Biochemist: An exposed methionine sits on a helix in the middle of this site. The target is a PTS EIIB type-4 domain-containing protein from Erysipelotrichaceae, and the design is a 79-residue minibinder.

Target: MIVQLRIDERLIHGQITTAWSRFLDVSRIVVASDKLAKDPLTTQTLLMSAPAGKKVAVKTIPDAIKLLSDPRVDTVRVLIIVDNPKDAVALVKALPISEVNVANYVKKKSANKVNLTRGVNSDPEDLVYFKELAQIGGHVFSQLIPSNPSENFAEIVSKL

Starting binder: QSYEEENDAVKQYEREAAKLKTLKEFAEFAKKVLERVLKLIASGDYSPEQAKRMLRLYKESTEIMLKLVLERIKNGESQ

Modelled complex:
């Protein structure tokens, strides 16, 4: 069962990812990124930094959809992590995802960015995907760590 | 299939070891991995226990990779 799709531009984020994996009681983490499929050094270090006692996979977006479309996924609890809203939309369209956490997307290098909430900025291109995600993603929220208050991301986006 | 495996970091090292043909290539890859691990430890985003685990995984995976590379060099020389 896919428990949450998380947007986090750092993908696996030290103690934060560990805290979420325990809070959600997930046994599996799928990092979905076409970029990582082409970067063996980053993939290696990401896998070595993953939470202890969790099975972690790094997949392209198409391979993540193929993997997570298997009915056997219903027997385990899965956290999916992507680093951008476009890939999140692609996964929501292809998989039974009802919980979407827009957790961290600062995009420091963008000149045309607008702050949406703490730790989440968007340029005009990404905003198209954030708006679509708010419409199709079910419960779409923003929460960096489990102890923080959850913010209604769909409501935030609707006021733009 | 990949869901049933204990730790993808070991499987990733095995795949990368298949591409390394010399001790120089091994040393270059292992050095780059260590540099990235140390950067993560220095970031402050990881606990001391997570840092110890990353270094242990680096050591174990690098030993496995070295063994595989040495076996391929030995087998290539006996052909």
């Amino acid at each position: 069962m896919i428990v949450q799709l998380r947007i986090d531009e750092r993908l696996i984020h030290g103690q934060i990812t560990t805290a979420w994996s325990r809070f959600l009681d997930v046994s599996r983490i799928v990092v979905a990124s076409d970029k990582l499929a082409k970067d063996p050094l980053t993939t290696q270090t990401l896998l070595m930094s993953a939470p202890a006692g969790k099975k972690v996979a790094v997949k392209t977006i198409p391979d993540a959809i193929k993997l997570l479309s298997d009915p056997r996924v219903d027997t385990v609890r899965v956290l999916i992590i992507v680093d951008n809203p476009k890939d999140a939309v692609a996964l929501v369209k292809a998989l039974p995802i009802s919980e979407v956490n827009v957790a961290n997307y600062v995009k420091k290098k963008s000149a045309n960015k607008v702050n949406l909430t703490r730790g989440v900025n968007s340029d005009p291109e990404d905003l198209v995907y954030f708006k679509e995600l708010a419409q199709i993603g079910g419960h779409v929220f923003s929460q960096l760590i489990p102890s923080n208050p959850s913010e209604n991301f769909a409501e935030i986006v609707s006021k733009l | 299939q990949s869901y049933e495996e204990e730790n993808d970091a070991v499987k990733q090292y095995e795949r990368e070891a298949a591409k390394l043909k010399t001790l120089k290539e091994f040393a270059e890859f292992a050095k780059k991995v260590l540099e990235r691990v140390l950067k993560l430890i220095a970031s402050g985003d990881y606990s001391p226990e997570q840092a110890k685990r990353m270094l242990r995984l680096y050591k174990e995976s690098t030993e496995i990779m070295l063994k595989l590379v040495l076996e391929r060099i030995k087998n290539g020389e006996s052909q």

How does the binder meet that methionine?

Structural biologist: Binder V33 and L57 rest against it, at target position 48. Binder helices 2, 3 and 4 gather around the target helix running from P40 to S49, while helix 1 reaches the strands carrying target R28 and K55. All the structures and binding outcomes we discuss are computed, and none is measured.

Biochemist: Each mutation goes into the best binder so far, the reference. What comes of the first round, Y58→F in helix 4?

Structural biologist: It ranks about the same, so the reference stands. The tyrosine only grazes target M48, whereas phenylalanine settles against it, with no evident benefit.

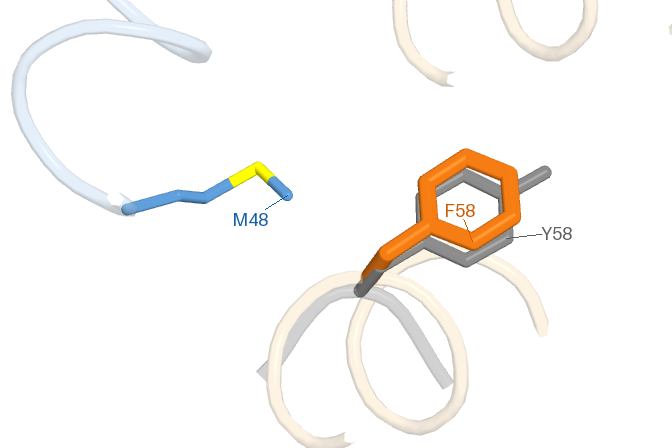
Binder Y58→F beside target M48, with the old side chain gray, the new one orange and the target blue. Throughout, dashed lines are the polar contacts of just the one model drawn; the description keeps to bonds found in a majority of the models.

Biochemist: And D8→I, in the loop after helix 1?

Structural biologist: The ranking hardly moves, and D8 stays. Aspartate brushes target L47, V56, A57 and V58, while isoleucine brushes only V56. The added hydrophobic surface seems to find nowhere to bury itself.

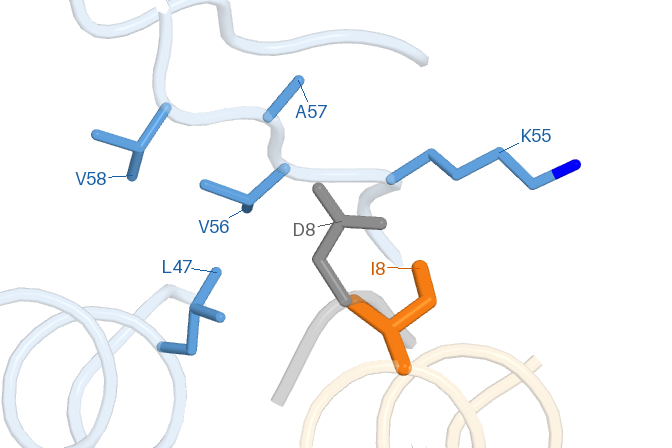
Binder D8→I with target L47, K55, V56, A57 and V58.

Biochemist: What about Y3→E in helix 1?

Structural biologist: It ranks level with the reference and is not kept. Tyrosine lies against target R28, V30 and L67, and its backbone hydrogen-bonds to R28. Glutamate makes no lasting contact, which suggests that the starting design depends little on this position.

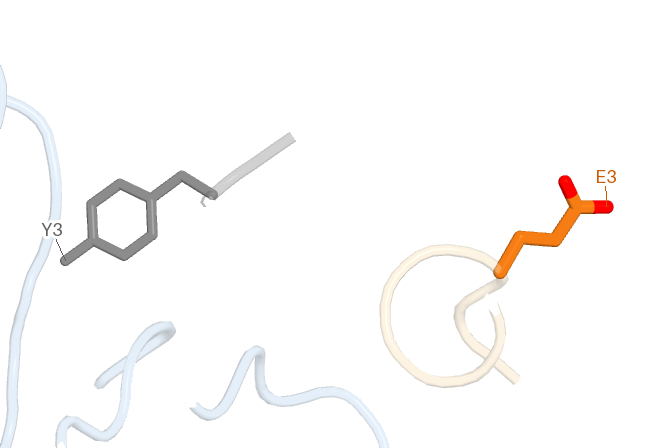
Binder Y3→E, with the old binder laid onto the new pose and no target residue near enough to draw.

Biochemist: How does N7→W, also in helix 1, fare?

Structural biologist: It ranks far better and becomes the reference. Asparagine has no stable contact, but tryptophan nestles among target R28, V30, K55, A57 and L67. Its broad ring probably covers the hydrophobic side chains and the nonpolar stems of the arginine and lysine. Nearby, binder Y3 gains contact with target D70 and V73, and binder E4 forms a salt bridge with target R72.

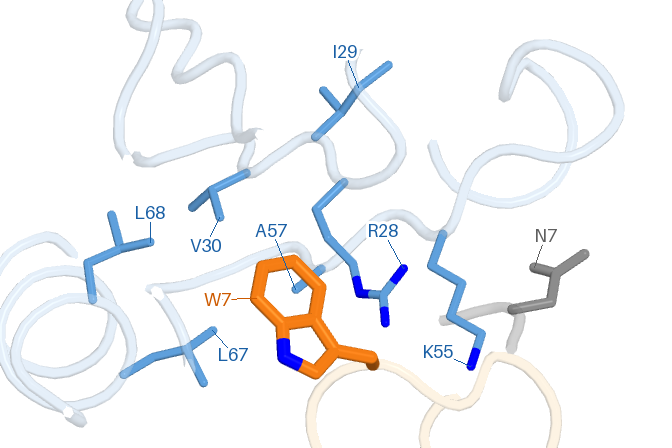
Binder N7→W among target R28, V30, K55, A57 and L67, with the old binder laid onto the new pose.

Biochemist: With W7 in place, what does M54→W in helix 4 do?

Structural biologist: That ranks worse, so M54 remains. Methionine skims target M48 and S49, and tryptophan presses on S49. Binder Q50 gains a hydrogen bond to target Q15, but binder V33 leaves target M48 and binder D45 loses its salt bridge to target R10. The bulk may shift the neighbouring interface.

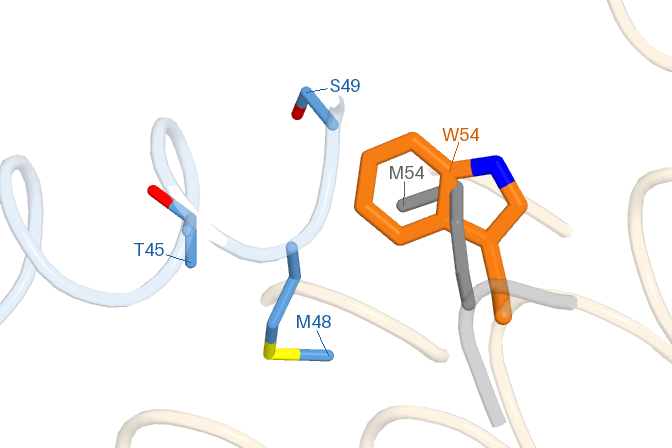
Binder M54→W with target T45, M48 and S49.

Biochemist: And E6→D in helix 1?

Structural biologist: There is no real change in rank, and E6 stays. Both acids touch target K59 and L67 and form a salt bridge with K59, so either length appears to serve.

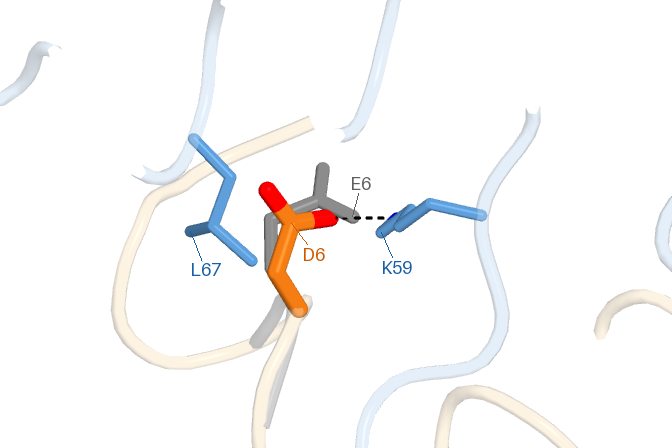
Binder E6→D with target K59 and L67.

Biochemist: What happens with Y13→N in helix 2?

Structural biologist: The design ranks better, and the reference now carries both W7 and N13. Tyrosine leans on target Q44 and L47. Asparagine instead sits against target P40 and T43, hydrogen-bonding to Q44 and the backbone of P40. A short amide plausibly suits these polar groups. Elsewhere, binder W7 gains a backbone-to-backbone hydrogen bond with target V56, and binder E4 trades its salt bridge with target R72 for bridges with R28 and K55, which may also contribute.

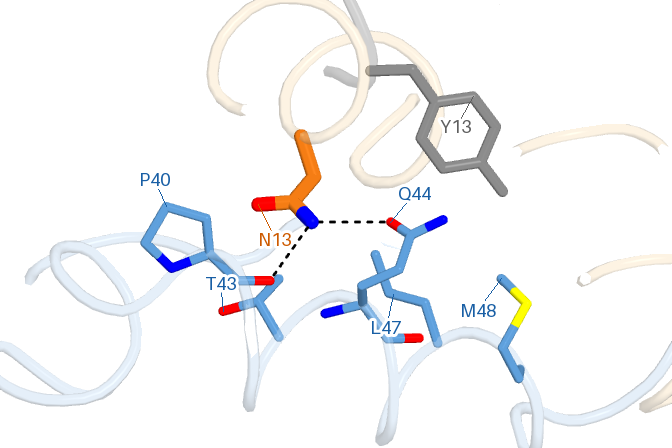
Binder Y13→N with target P40, T43, Q44, L47 and M48.

Biochemist: Where does F29→M in helix 3 land?

Structural biologist: It ranks far worse and is dropped. Phenylalanine covers target P40, L41 and Q44, while methionine scarcely reaches L41. Binder N13 and S61 also lose their hydrogen bonds to target Q44, so the rigid ring may support those polar contacts too.

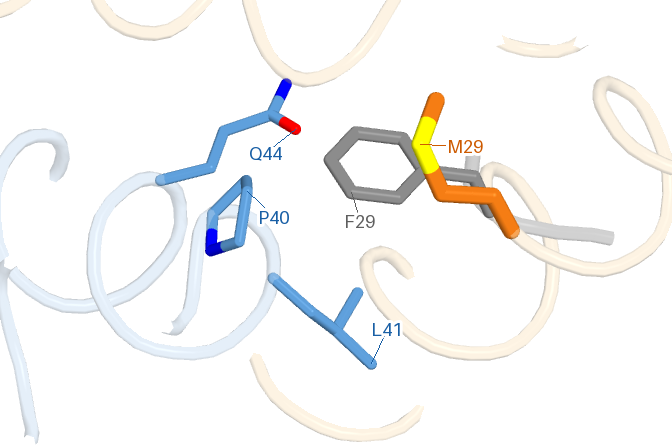
Binder F29→M with target P40, L41 and Q44.

Biochemist: How about Y3→F?

Structural biologist: Phenylalanine ranks worse, and Y3 stays. It keeps tyrosine's contacts with target L67, D70 and R72 and adds V73, so the local contacts don't explain the drop. One possible cause lies further along, where binder W7 and A9 lose their backbone hydrogen bonds to target V56, and binder Q12 bonds to that strand instead.

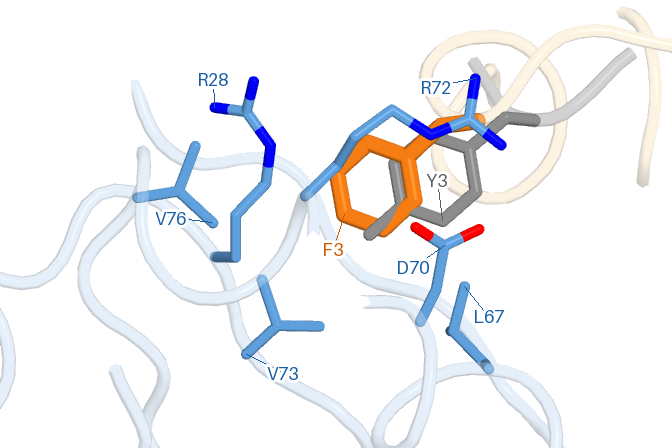
Binder Y3→F with target L67, D70, R72 and V73.

Biochemist: What does the round with S47→T, in the loop before helix 4, show?

Structural biologist: Essentially a tie, leaving the reference unchanged. Threonine makes fuller contact with target Q15 than serine does, but an extra methyl group here apparently matters little.

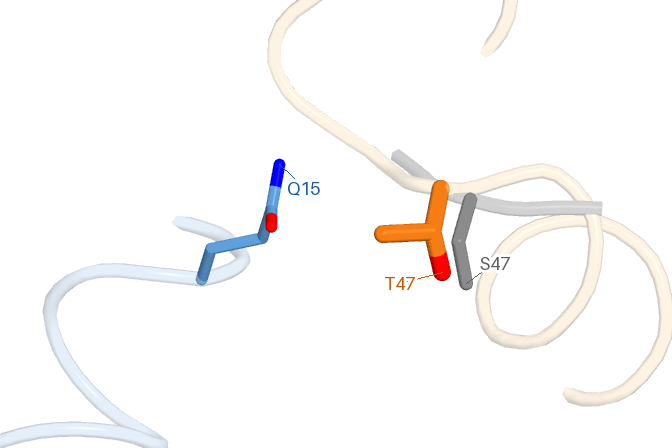
Binder S47→T with target Q15.

Biochemist: And Y58→M?

Structural biologist: This one ranks far worse and is set aside. Methionine lies against target M48, which tyrosine only brushes, yet binder W7 and A9 lose their backbone bonds to target V56, and A9 leaves target L47. The tyrosine may help hold the binder's helices in position, though that is an inference.

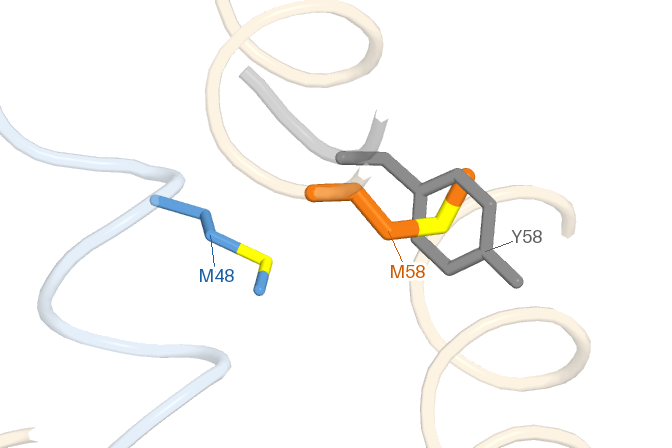
Binder Y58→M with target M48.

Biochemist: What is the outcome of F29→R?

Structural biologist: It ranks worse, so F29 is retained. Arginine still contacts target P40 and L41, and it hydrogen-bonds to Q44 and the P40 backbone. However, binder N13 loses its own bond to Q44, and binder V37 parts from target M48. The new polar bonds seem not to replace what the ring provides.

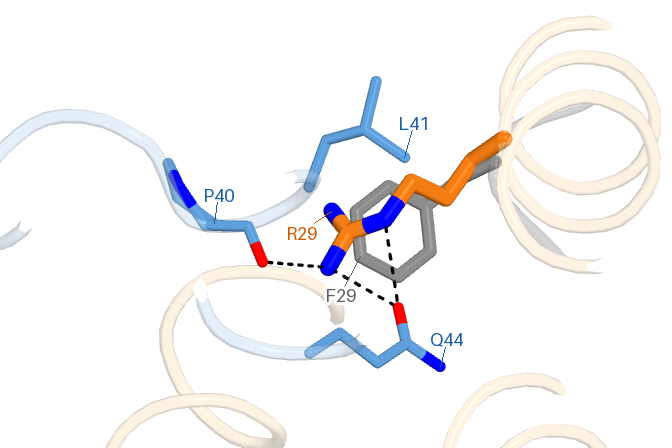
Binder F29→R with target P40, L41 and Q44.

Biochemist: Y58→F comes up again, now alongside W7 and N13. How does it rank?

Structural biologist: Worse this time, and Y58 stays. Phenylalanine again moves from tyrosine's glancing contact to a closer one with target M48, and nothing is lost elsewhere, so the contacts offer no explanation. A mutation tolerated in one design can be costly in a close relative.

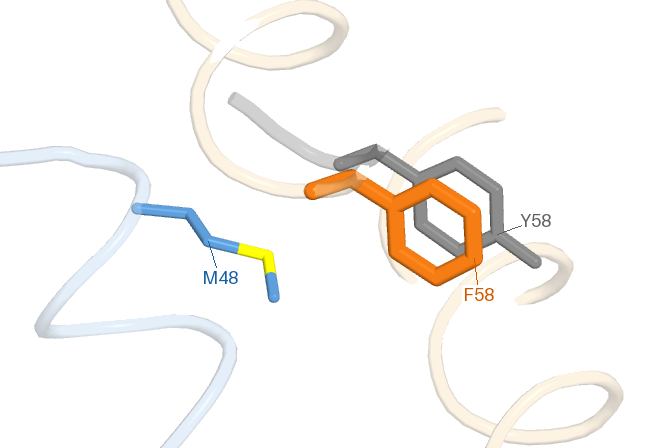
Binder Y58→F with target M48.

Biochemist: What about N13→F?

Structural biologist: It ranks worse and is not carried forward. The ring touches target Q44, L47 and M48 but cannot make asparagine's hydrogen bonds to P40 and Q44. Binder E4 returns to target R72, and binder W7 loses its bond to target V56. This resembles the arrangement with tyrosine, suggesting that a large ring here seats the binder less well.

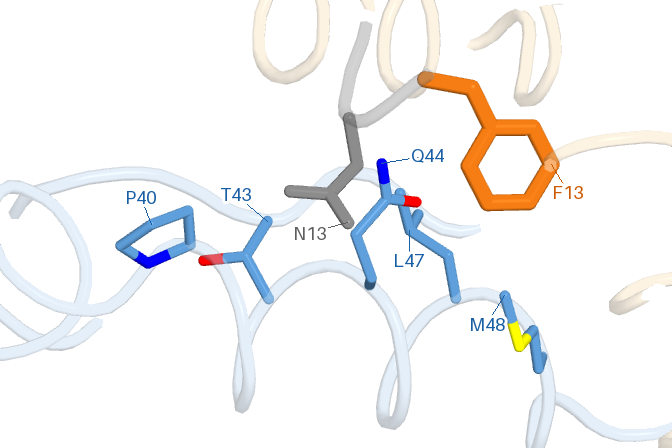
Binder N13→F with target P40, T43, Q44, L47 and M48.

Biochemist: How does Y3→N do?

Structural biologist: It ranks far worse, so the reference holds. Of tyrosine's target partners, L67, D70 and R72, asparagine keeps only R72. Binder W7 loses target V78, and both W7 and A9 lose their bonds to target V56. Since glutamate is tolerated in the starting design, Y3 may matter only once helix 1 is seated as it is now.

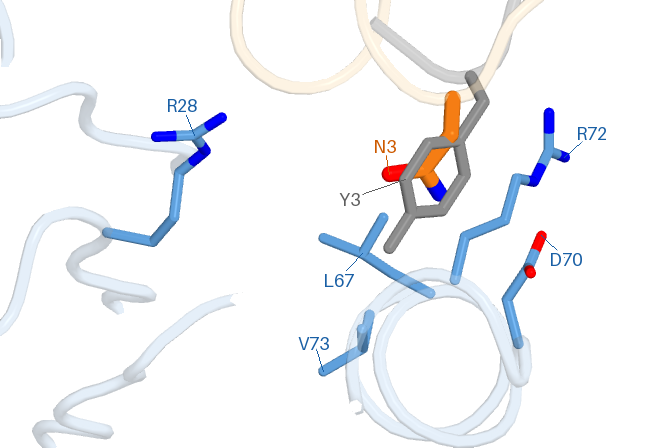
Binder Y3→N with target R28, L67, D70, R72 and V73.

Biochemist: And E16→F in helix 2?

Structural biologist: The mutation ranks worse, and E16 remains. Glutamate touches target P40, and phenylalanine adds T43. Meanwhile, binder E4 loses its salt bridges to target R28 and K55, and binder W7 its bond to target V56. Those losses probably outweigh the local gain.

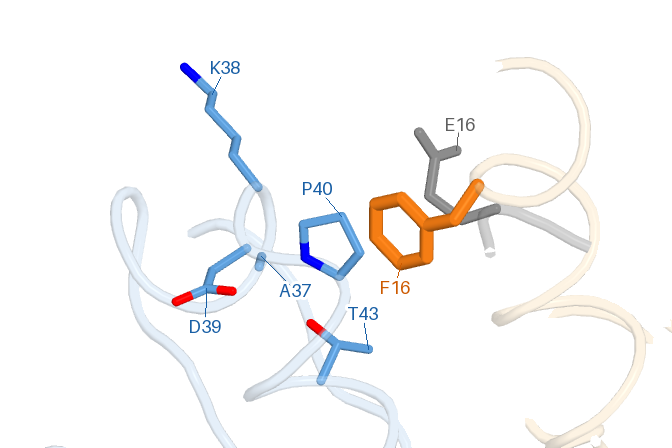
Binder E16→F with target A37, K38, D39, P40 and T43.

Biochemist: What does S61→N in helix 4 give?

Structural biologist: A design that ranks far worse, so S61 stays. Serine hydrogen-bonds to target Q44, whereas asparagine gives that up and rests against target M48. The backbone bonds from binder W7 and A9 to target V56 also disappear. The small hydroxyl seems to fit where a larger amide cannot.

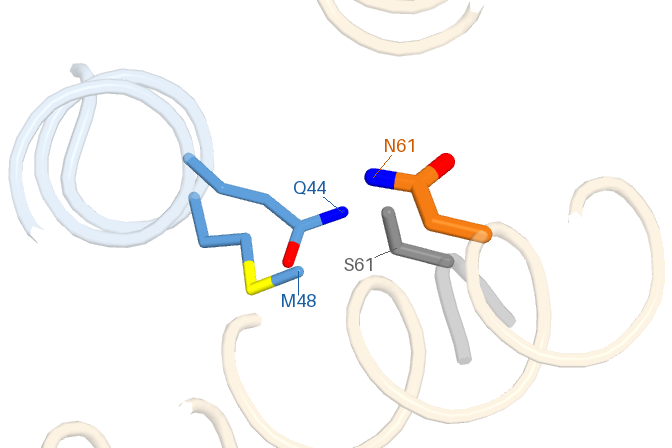
Binder S61→N with target Q44 and M48.

Biochemist: Which design is best overall?

Structural biologist: The one carrying N7→W and Y13→N. It ranks far better than the start, and its interface is predicted with confidence.

Final binder: QSYEEEWDAVKQNEREAAKLKTLKEFAEFAKKVLERVLKLIASGDYSPEQAKRMLRLYKESTEIMLKLVLERIKNGESQ

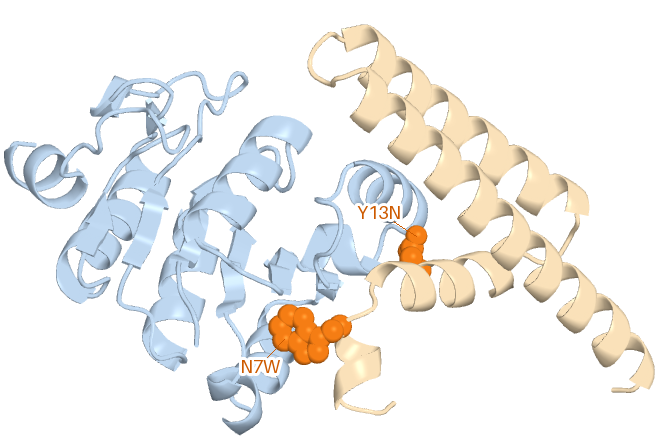
The whole final complex, with the target pale blue, the binder pale orange and the side chains from N7→W and Y13→N as orange spheres.

Biochemist: So what does this target want from a binder?

Structural biologist: On the target's strands, the predictions favor a large aromatic at binder position 7, where tryptophan covers the patch around target V30, A57 and L67. Beside it they favor tyrosine at position 3, and backbone hydrogen bonds from binder W7 and A9 to target V56, a pairing disrupted in many designs that rank worse. Binder acids at positions 4 and 6 face target R28, K55 and K59, and either acid serves at 6.

On the target helix, they favor phenylalanine at binder position 29, over target P40 and L41, with small polar partners for target Q44: asparagine at 13 and serine at 61. Binder V37 and L57 already cover target M48, and extra contact with it from position 58 brings no gain, so tyrosine is best kept there. The predictions argue against aromatic rings at binder positions 13, 16 and 54, against giving up the rings at 3, 29 and 58 in this design, and against gaining local contact at the expense of the hydrogen bonds to target Q44 and V56.